Reading a nanobody interface with the toxin CcdB

The target is CcdB from Leclercia, a member of a family of bacterial toxins that poison DNA gyrase. The binding site spans several loops, neighbouring strands and a short helical stretch.

Target sequence: MQFCVYRNKGKNKAYPYLLEVQSPLADDYLGAKLVIPLAKSDFFSSKIPERMFPLVVINGQQYRLITADIVAAPNELFGDKVADLRHQSDLIKGAIDFMFYGF

Starting nanobody: QVQLAETGGGLVQPGGARTLSCAASESILRFLLMGWYRQAPGKPRELVAEITRAGVTAYGDSLKGRFTISRDNAANTVNLQMNNLAPEDTALYYCNAFLWRSIRHFDYWGQGTQVTVSS

Predicted complex (target, then binder):
Amino acid sequence: MQFCVYRNKGKNKAYPYLLEVQSPLADDYLGAKLVIPLAKSDFFSSKIPERMFPLVVINGQQYRLITADIVAAPNELFGDKVADLRHQSDLIKGAIDFMFYGF
Amino acid sequence: QVQLAETGGGLVQPGGARTLSCAASESILRFLLMGWYRQAPGKPRELVAEITRAGVTAYGDSLKGRFTISRDNAANTVNLQMNNLAPEDTALYYCNAFLWRSIRHFDYWGQGTQVTVSS
């Protein structure tokens, strides 16, 4: 589901969660979905814009959207849904717009 | 075929430091992440450190602070700085590269480099 957060079943610990950003109109021809990975919030250089890497809360813990690493993830690597961020869709779209267009 | 080559292993005294380097046959920016794993005799292989394309790092338990992973884009290498080495750090250290491509994911492994911490 677009703007829902899933546990990453892949081996990497740096990206525990995957935020689905792919439009449902583009769903399911290829067995993969476009995601923004989430990482623990204390991880970045102070010179990177906060709007590009916004903070979200997942189960009481802060994570950053790693918008620069937007990627198609194989469907088999999606674990359980852990959050629904549709109420923050403007924040997420703003990060994508900043990354692609500089707004 | 992606090839990974580890260098920098060898014998080191307790409390010593060592830097491992992993060179890739392709651009390291192709991979979602690269990392270092280690395996001591009779133990399972374990994560030491990883670094993603965006520069996010993660470490194996209790290794943060002593071990630092970094990426050198100009040299096309991923490096592991190891400080304050102890005999329990003796292991074969492997470079790993990982990517997602469409419906598949791929792992590539180096041959490993031995680090031996003698008393």

Residues are numbered sequentially along each chain, not by an antibody scheme. All structures and binding effects here, however plausible, are computed rather than measured. Each mutant edits the template, meaning the best nanobody so far, and is compared with it.

What happens with methionine in place of Leu32, in CDR1?

Prediction: Computed binding goes down. Leu32 packs against the target's Asp69, and the mutant finds no reliable binding position. Methionine is similarly hydrophobic but more flexible, so leucine's branched shape may matter.

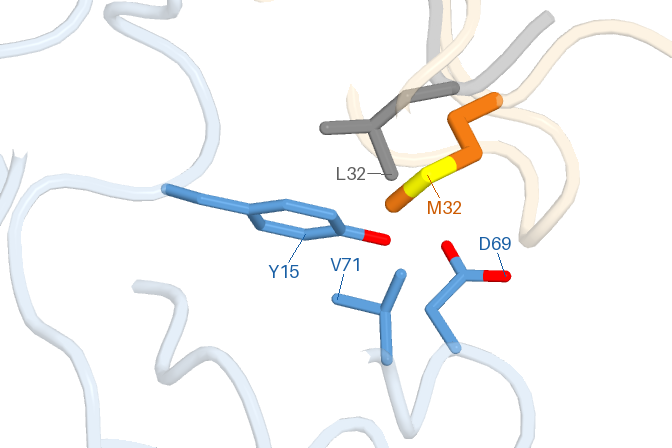
Methionine in place of Leu32 near Tyr15, Asp69 and Val71, with the old side chain gray, the new one orange and target residues blue. Here and below, any dashes link polar atoms that lie close in one sampled model; the description keeps to bonds found in a majority of the models.

How does a mutant fare with isoleucine in place of Leu33, in CDR1, and glycine in place of Ser102, in CDR3?

Prediction: It far outperforms the template in silico and replaces it. Ile33 rests on the target's Asn12 as leucine did, and Gly102, like serine, only grazes the target. Elsewhere, the binder's Leu32 reaches target Tyr15 and its Tyr37 hydrogen-bonds to target Lys11. The loops may settle better, but neither edit can be credited alone.

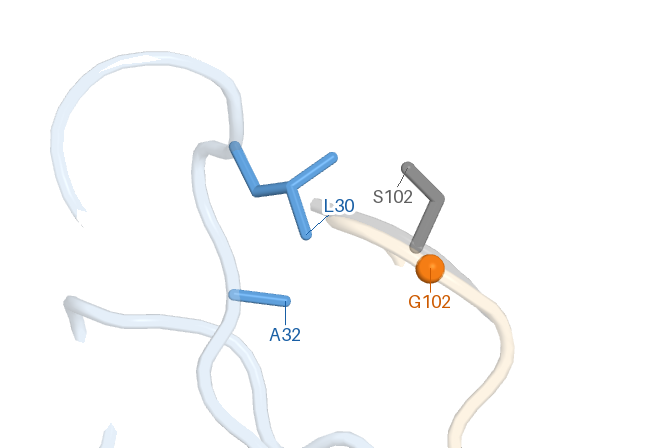
Glycine in place of Ser102, near the target's Leu30 and Ala32.

What follows from tryptophan in place of Glu50, in CDR2?

Prediction: The mutant is far less likely to bind, by the model. Glu50 lies against the target's Asn12 and Ala14 and hydrogen-bonds to the backbone of Lys13 and Ala14. Tryptophan cannot accept those bonds and probably crowds the loop; no convincing complex emerges.

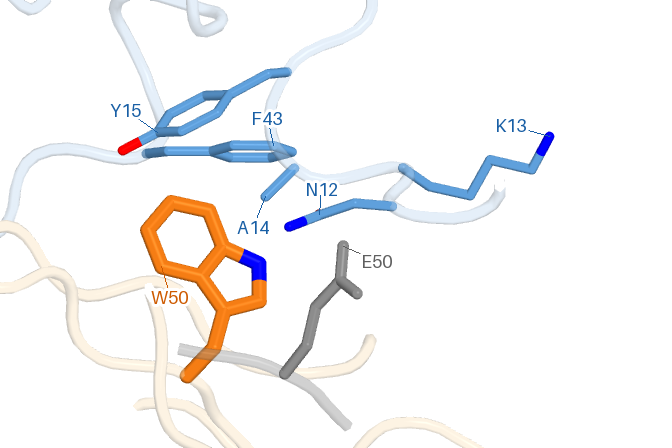
Tryptophan in place of Glu50, beside the target's Asn12, Lys13, Ala14 and Tyr15.

What is the effect of tyrosine in place of Arg53, in CDR2?

Prediction: Computed binding drops sharply. Arg53 forms a salt bridge with the target's Asp69, whereas tyrosine merely leans on it. The binder's Thr52 gains a hydrogen bond to that aspartate, which apparently cannot make up for the lost charge pair.

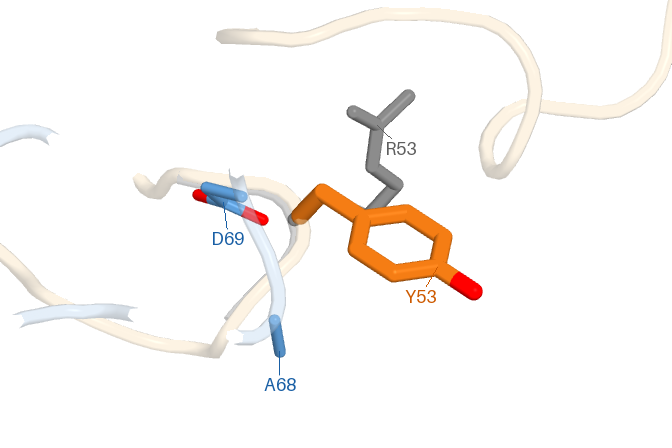
Tyrosine in place of Arg53, beside the target's Ala68 and Asp69.

Within CDR2, what comes of leucine in place of Thr52 together with isoleucine in place of Val56?

Prediction: The pair underperforms badly in silico. Thr52 packs against and hydrogen-bonds to the target's Tyr15, while Val56 sits in a hydrophobic patch including target Tyr15, Ala39, Phe43 and Ile66. The mutant has no dependable placement. Losing the hydroxyl, adding bulk or both could be responsible.

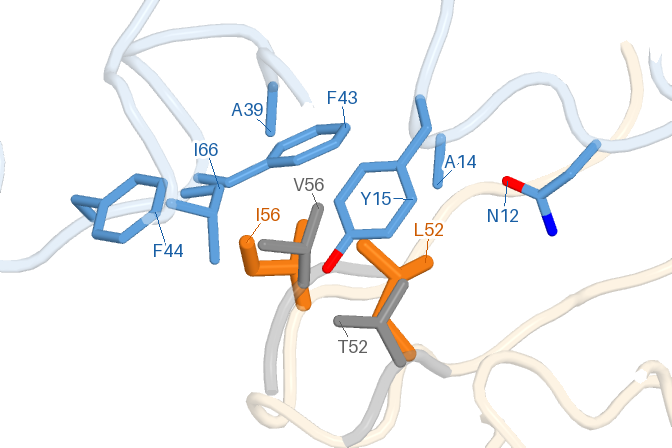
Leucine in place of Thr52 and isoleucine in place of Val56, near the target's Tyr15, Phe43 and Ile66.

How does arginine in place of Glu50 affect the design?

Prediction: By the model, binding becomes much less likely. Glutamate's hydrogen bonds to the target backbone give way to no credible arrangement. Arginine donates hydrogen bonds where glutamate accepts them, and its positive charge probably sits poorly near the target's Lys11 and Lys13.

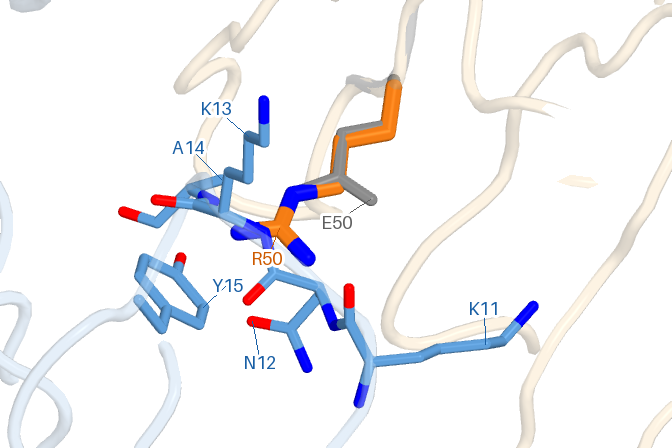
Arginine in place of Glu50, laid onto the earlier design's pose near the target's Lys11, Asn12, Lys13 and Ala14.

What happens with glutamate in place of Phe98, in CDR3?

Prediction: Computed binding goes up, and this mutant becomes the template. Phe98 only brushes the target's Lys11 and Asn12, whereas Glu98 forms a salt bridge with Lys11. The binder's Trp109 also comes to rest on that lysine, while its Tyr37 loses a hydrogen bond there. The new charge pair is the likely source of the gain.

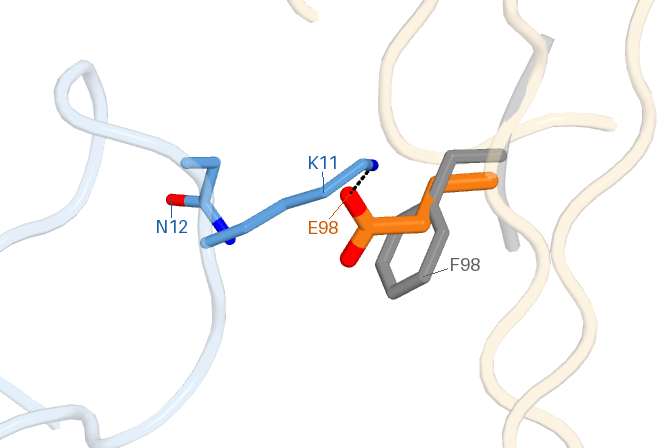
Glutamate in place of Phe98, beside the target's Lys11 and Asn12.

What does proline in place of Arg101 do in CDR3?

Prediction: The mutant underperforms in silico. Neither residue touches the target consistently, so contacts do not explain the result. Proline restricts the backbone and might disturb the loop beside the binder's Trp100.

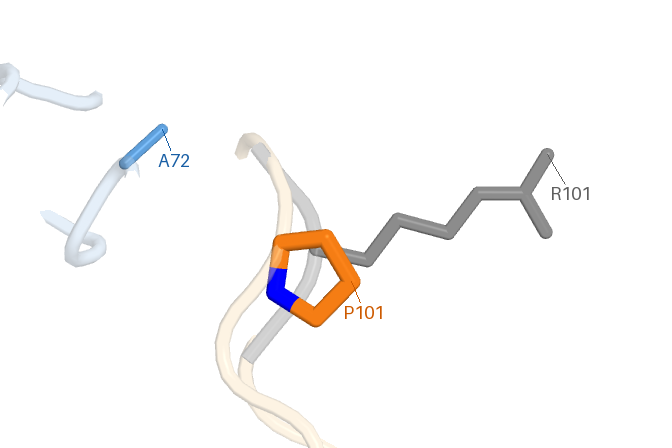
Proline in place of Arg101, near the target's Ala72.

What results from aspartate in place of Ala58, in CDR2, with lysine in place of Asn96, in CDR3?

Prediction: Computed binding falls steeply. Ala58 fits against the target's Lys13 and Ala14, and Asn96 hydrogen-bonds to target Lys11. The mutant cannot be placed with confidence. Aspartate may be too large or polar for its spot, and lysine may repel Lys11, but the two effects cannot be separated.

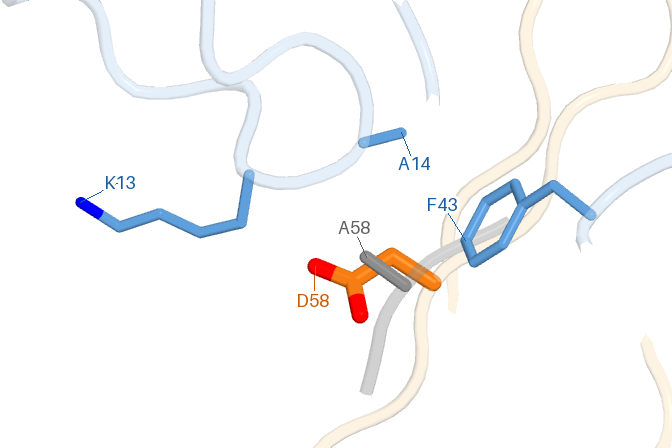
Aspartate in place of Ala58, near the target's Lys13, Ala14 and Phe43.

How does the design respond to glutamate in place of Thr52?

Prediction: It is much less likely to bind, by the model. Threonine's packing and hydrogen bond with the target's Tyr15 are replaced by no reliable interface. Since the leucine-containing mutant also suffers, this position may need a small side chain. Glutamate could additionally repel the target's Asp69.

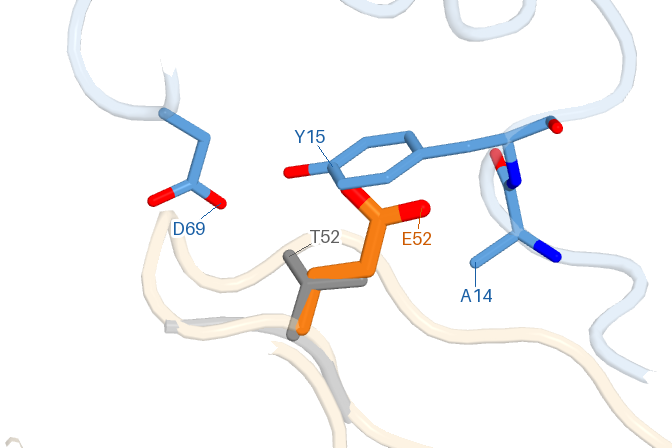
Glutamate in place of Thr52, laid onto the earlier design's pose near the target's Ala14, Tyr15 and Asp69.

What is the outcome with glutamine in place of Trp100, in CDR3?

Prediction: In silico, the mutant underperforms by a wide margin. Trp100 spreads across the target's Asn8, Leu18, Val71, Ala73, Pro74 and Leu77. Glutamine keeps only the Val71 contact and adds a hydrogen bond to the target's Ala72 backbone, while several other contacts shift. A small polar group seems a poor substitute for a broad ring on this mostly hydrophobic surface.

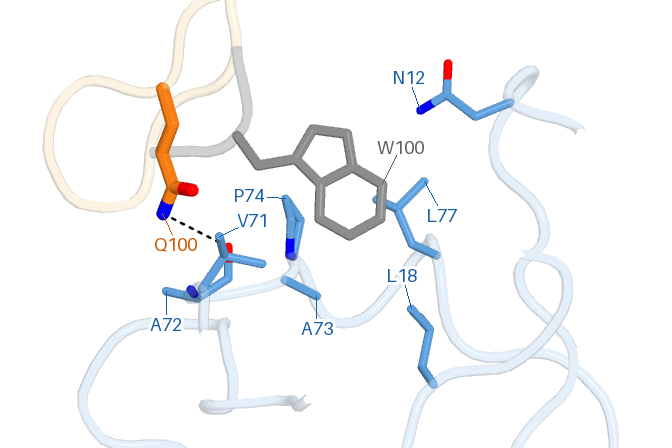
Glutamine in place of Trp100, among the target's Leu18, Val71, Ala72, Pro74 and Leu77.

What about tyrosine in place of Phe106, also in CDR3?

Prediction: Computed binding is essentially unchanged, and the template stays. Neither ring makes lasting contact with the target, so the added hydroxyl probably has little to gain or disrupt.

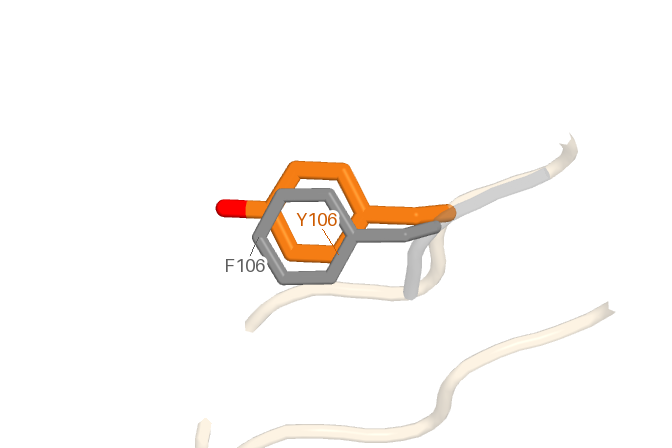
Tyrosine in place of Phe106, with no target residue close enough to be drawn.

What follows from glutamine in place of Glu50 with aspartate in place of Val56?

Prediction: The model makes this mutant far less likely to bind. Glu50 holds the target's Lys13 and Ala14 backbone and Val56 occupies the hydrophobic patch, but the mutant yields no trustworthy complex. Glutamine removes a charge near the target's lysines, and aspartate puts one against nonpolar residues. Either could account for the loss.

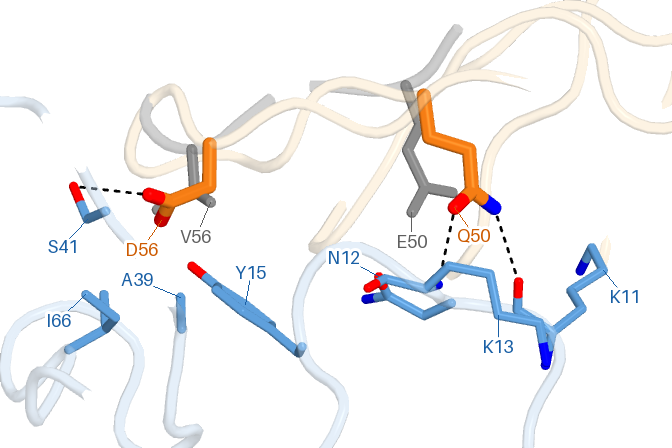
Glutamine in place of Glu50 and aspartate in place of Val56, near the target's Lys13, Tyr15, Ala39 and Ile66.

How does a mutant fare with leucine in place of Ile33 and glycine in place of Val56?

Prediction: It performs about as well as the template in silico and is not adopted. Leu33 keeps the contact with target Asn12, while Gly56 gives up most of valine's packing. The binder's Thr52 now packs on target Phe43, its Thr57 makes a backbone hydrogen bond with that residue, and its Lys64 pairs with target Asp42. These gains may offset the missing side chain and some lost packing on target Lys13 and Ala14.

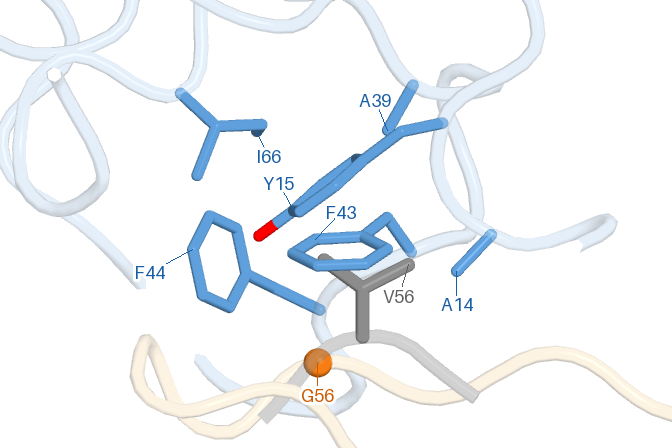
Glycine in place of Val56, near the target's Tyr15, Ala39, Phe43, Phe44 and Ile66.

Within CDR3, what comes of serine in place of Gly102 with proline in place of Ile103?

Prediction: Computed binding holds about level, so neither edit is kept. Ser102 adds a hydrogen bond to the target's Leu30 backbone, and Pro103 rests on target Gly31 as isoleucine did. The binder's His105 gains a hydrogen bond to target Glu76, while its Trp100 loses touch with target Asn8. The changes appear to balance.

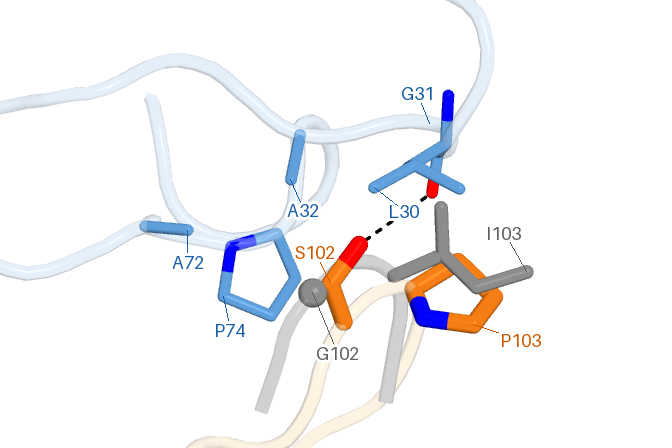
Serine in place of Gly102 and proline in place of Ile103, near the target's Leu30, Gly31 and Ala32.

What happens with valine in place of Arg53 and methionine in place of Gly102?

Prediction: The combination underperforms in silico. Valine scarcely reaches the target's Asp69, so the salt bridge is gone, although the binder's Thr52 hydrogen-bonds there. Met102 adds packing on target Leu30. The tyrosine mutant makes the lost charge pair the likely cause, but methionine's share is unknown.

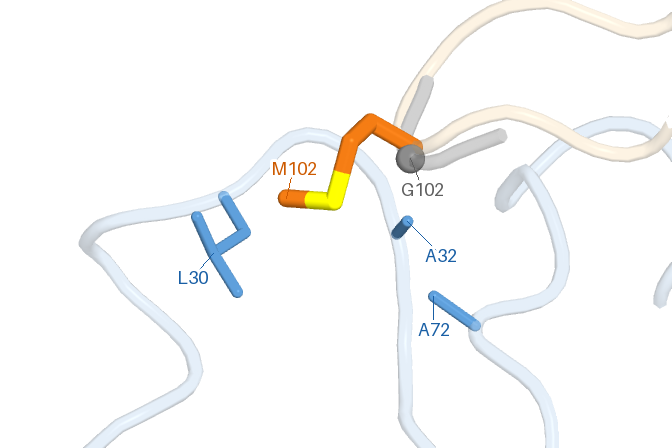
Methionine in place of Gly102, near the target's Leu30, Ala32 and Ala72.

The best design overall carries isoleucine in place of Leu33, glutamate in place of Phe98 and glycine in place of Ser102. It far outperforms the starting nanobody in silico, with a confidently modelled interface.

Final nanobody: QVQLAETGGGLVQPGGARTLSCAASESILRFLIMGWYRQAPGKPRELVAEITRAGVTAYGDSLKGRFTISRDNAANTVNLQMNNLAPEDTALYYCNAELWRGIRHFDYWGQGTQVTVSS

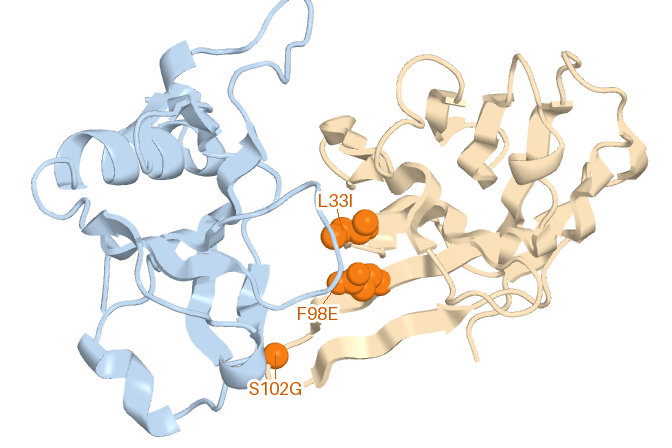
The whole final complex, with the target pale blue, the binder pale orange and side chains that differ from the start as orange spheres.

Against this target, the predictions favor acidic and polar partners for its lysine-bearing loop. The binder's Glu50 accepts hydrogen bonds from the backbone of target Lys13 and Ala14, and its Asn96, Glu98 and Asp107 gather around target Lys11. They also favor a positive charge at binder position 53 for target Asp69, a small hydroxyl-bearing residue at 52 for target Tyr15, leucine at 32, and a broad aromatic ring at 100 for the surface around target Leu18, Val71, Pro74 and Leu77.

There is more latitude at binder positions 33, 56, 102, 103 and 106, though most of that evidence comes from paired edits. The predictions argue against bulk or positive charge at 50, a long side chain at 52, losing the charge at 53, a small polar residue at 100 and proline at 101. Less certainly, they discourage aspartate at 56 or 58 and lysine at 96.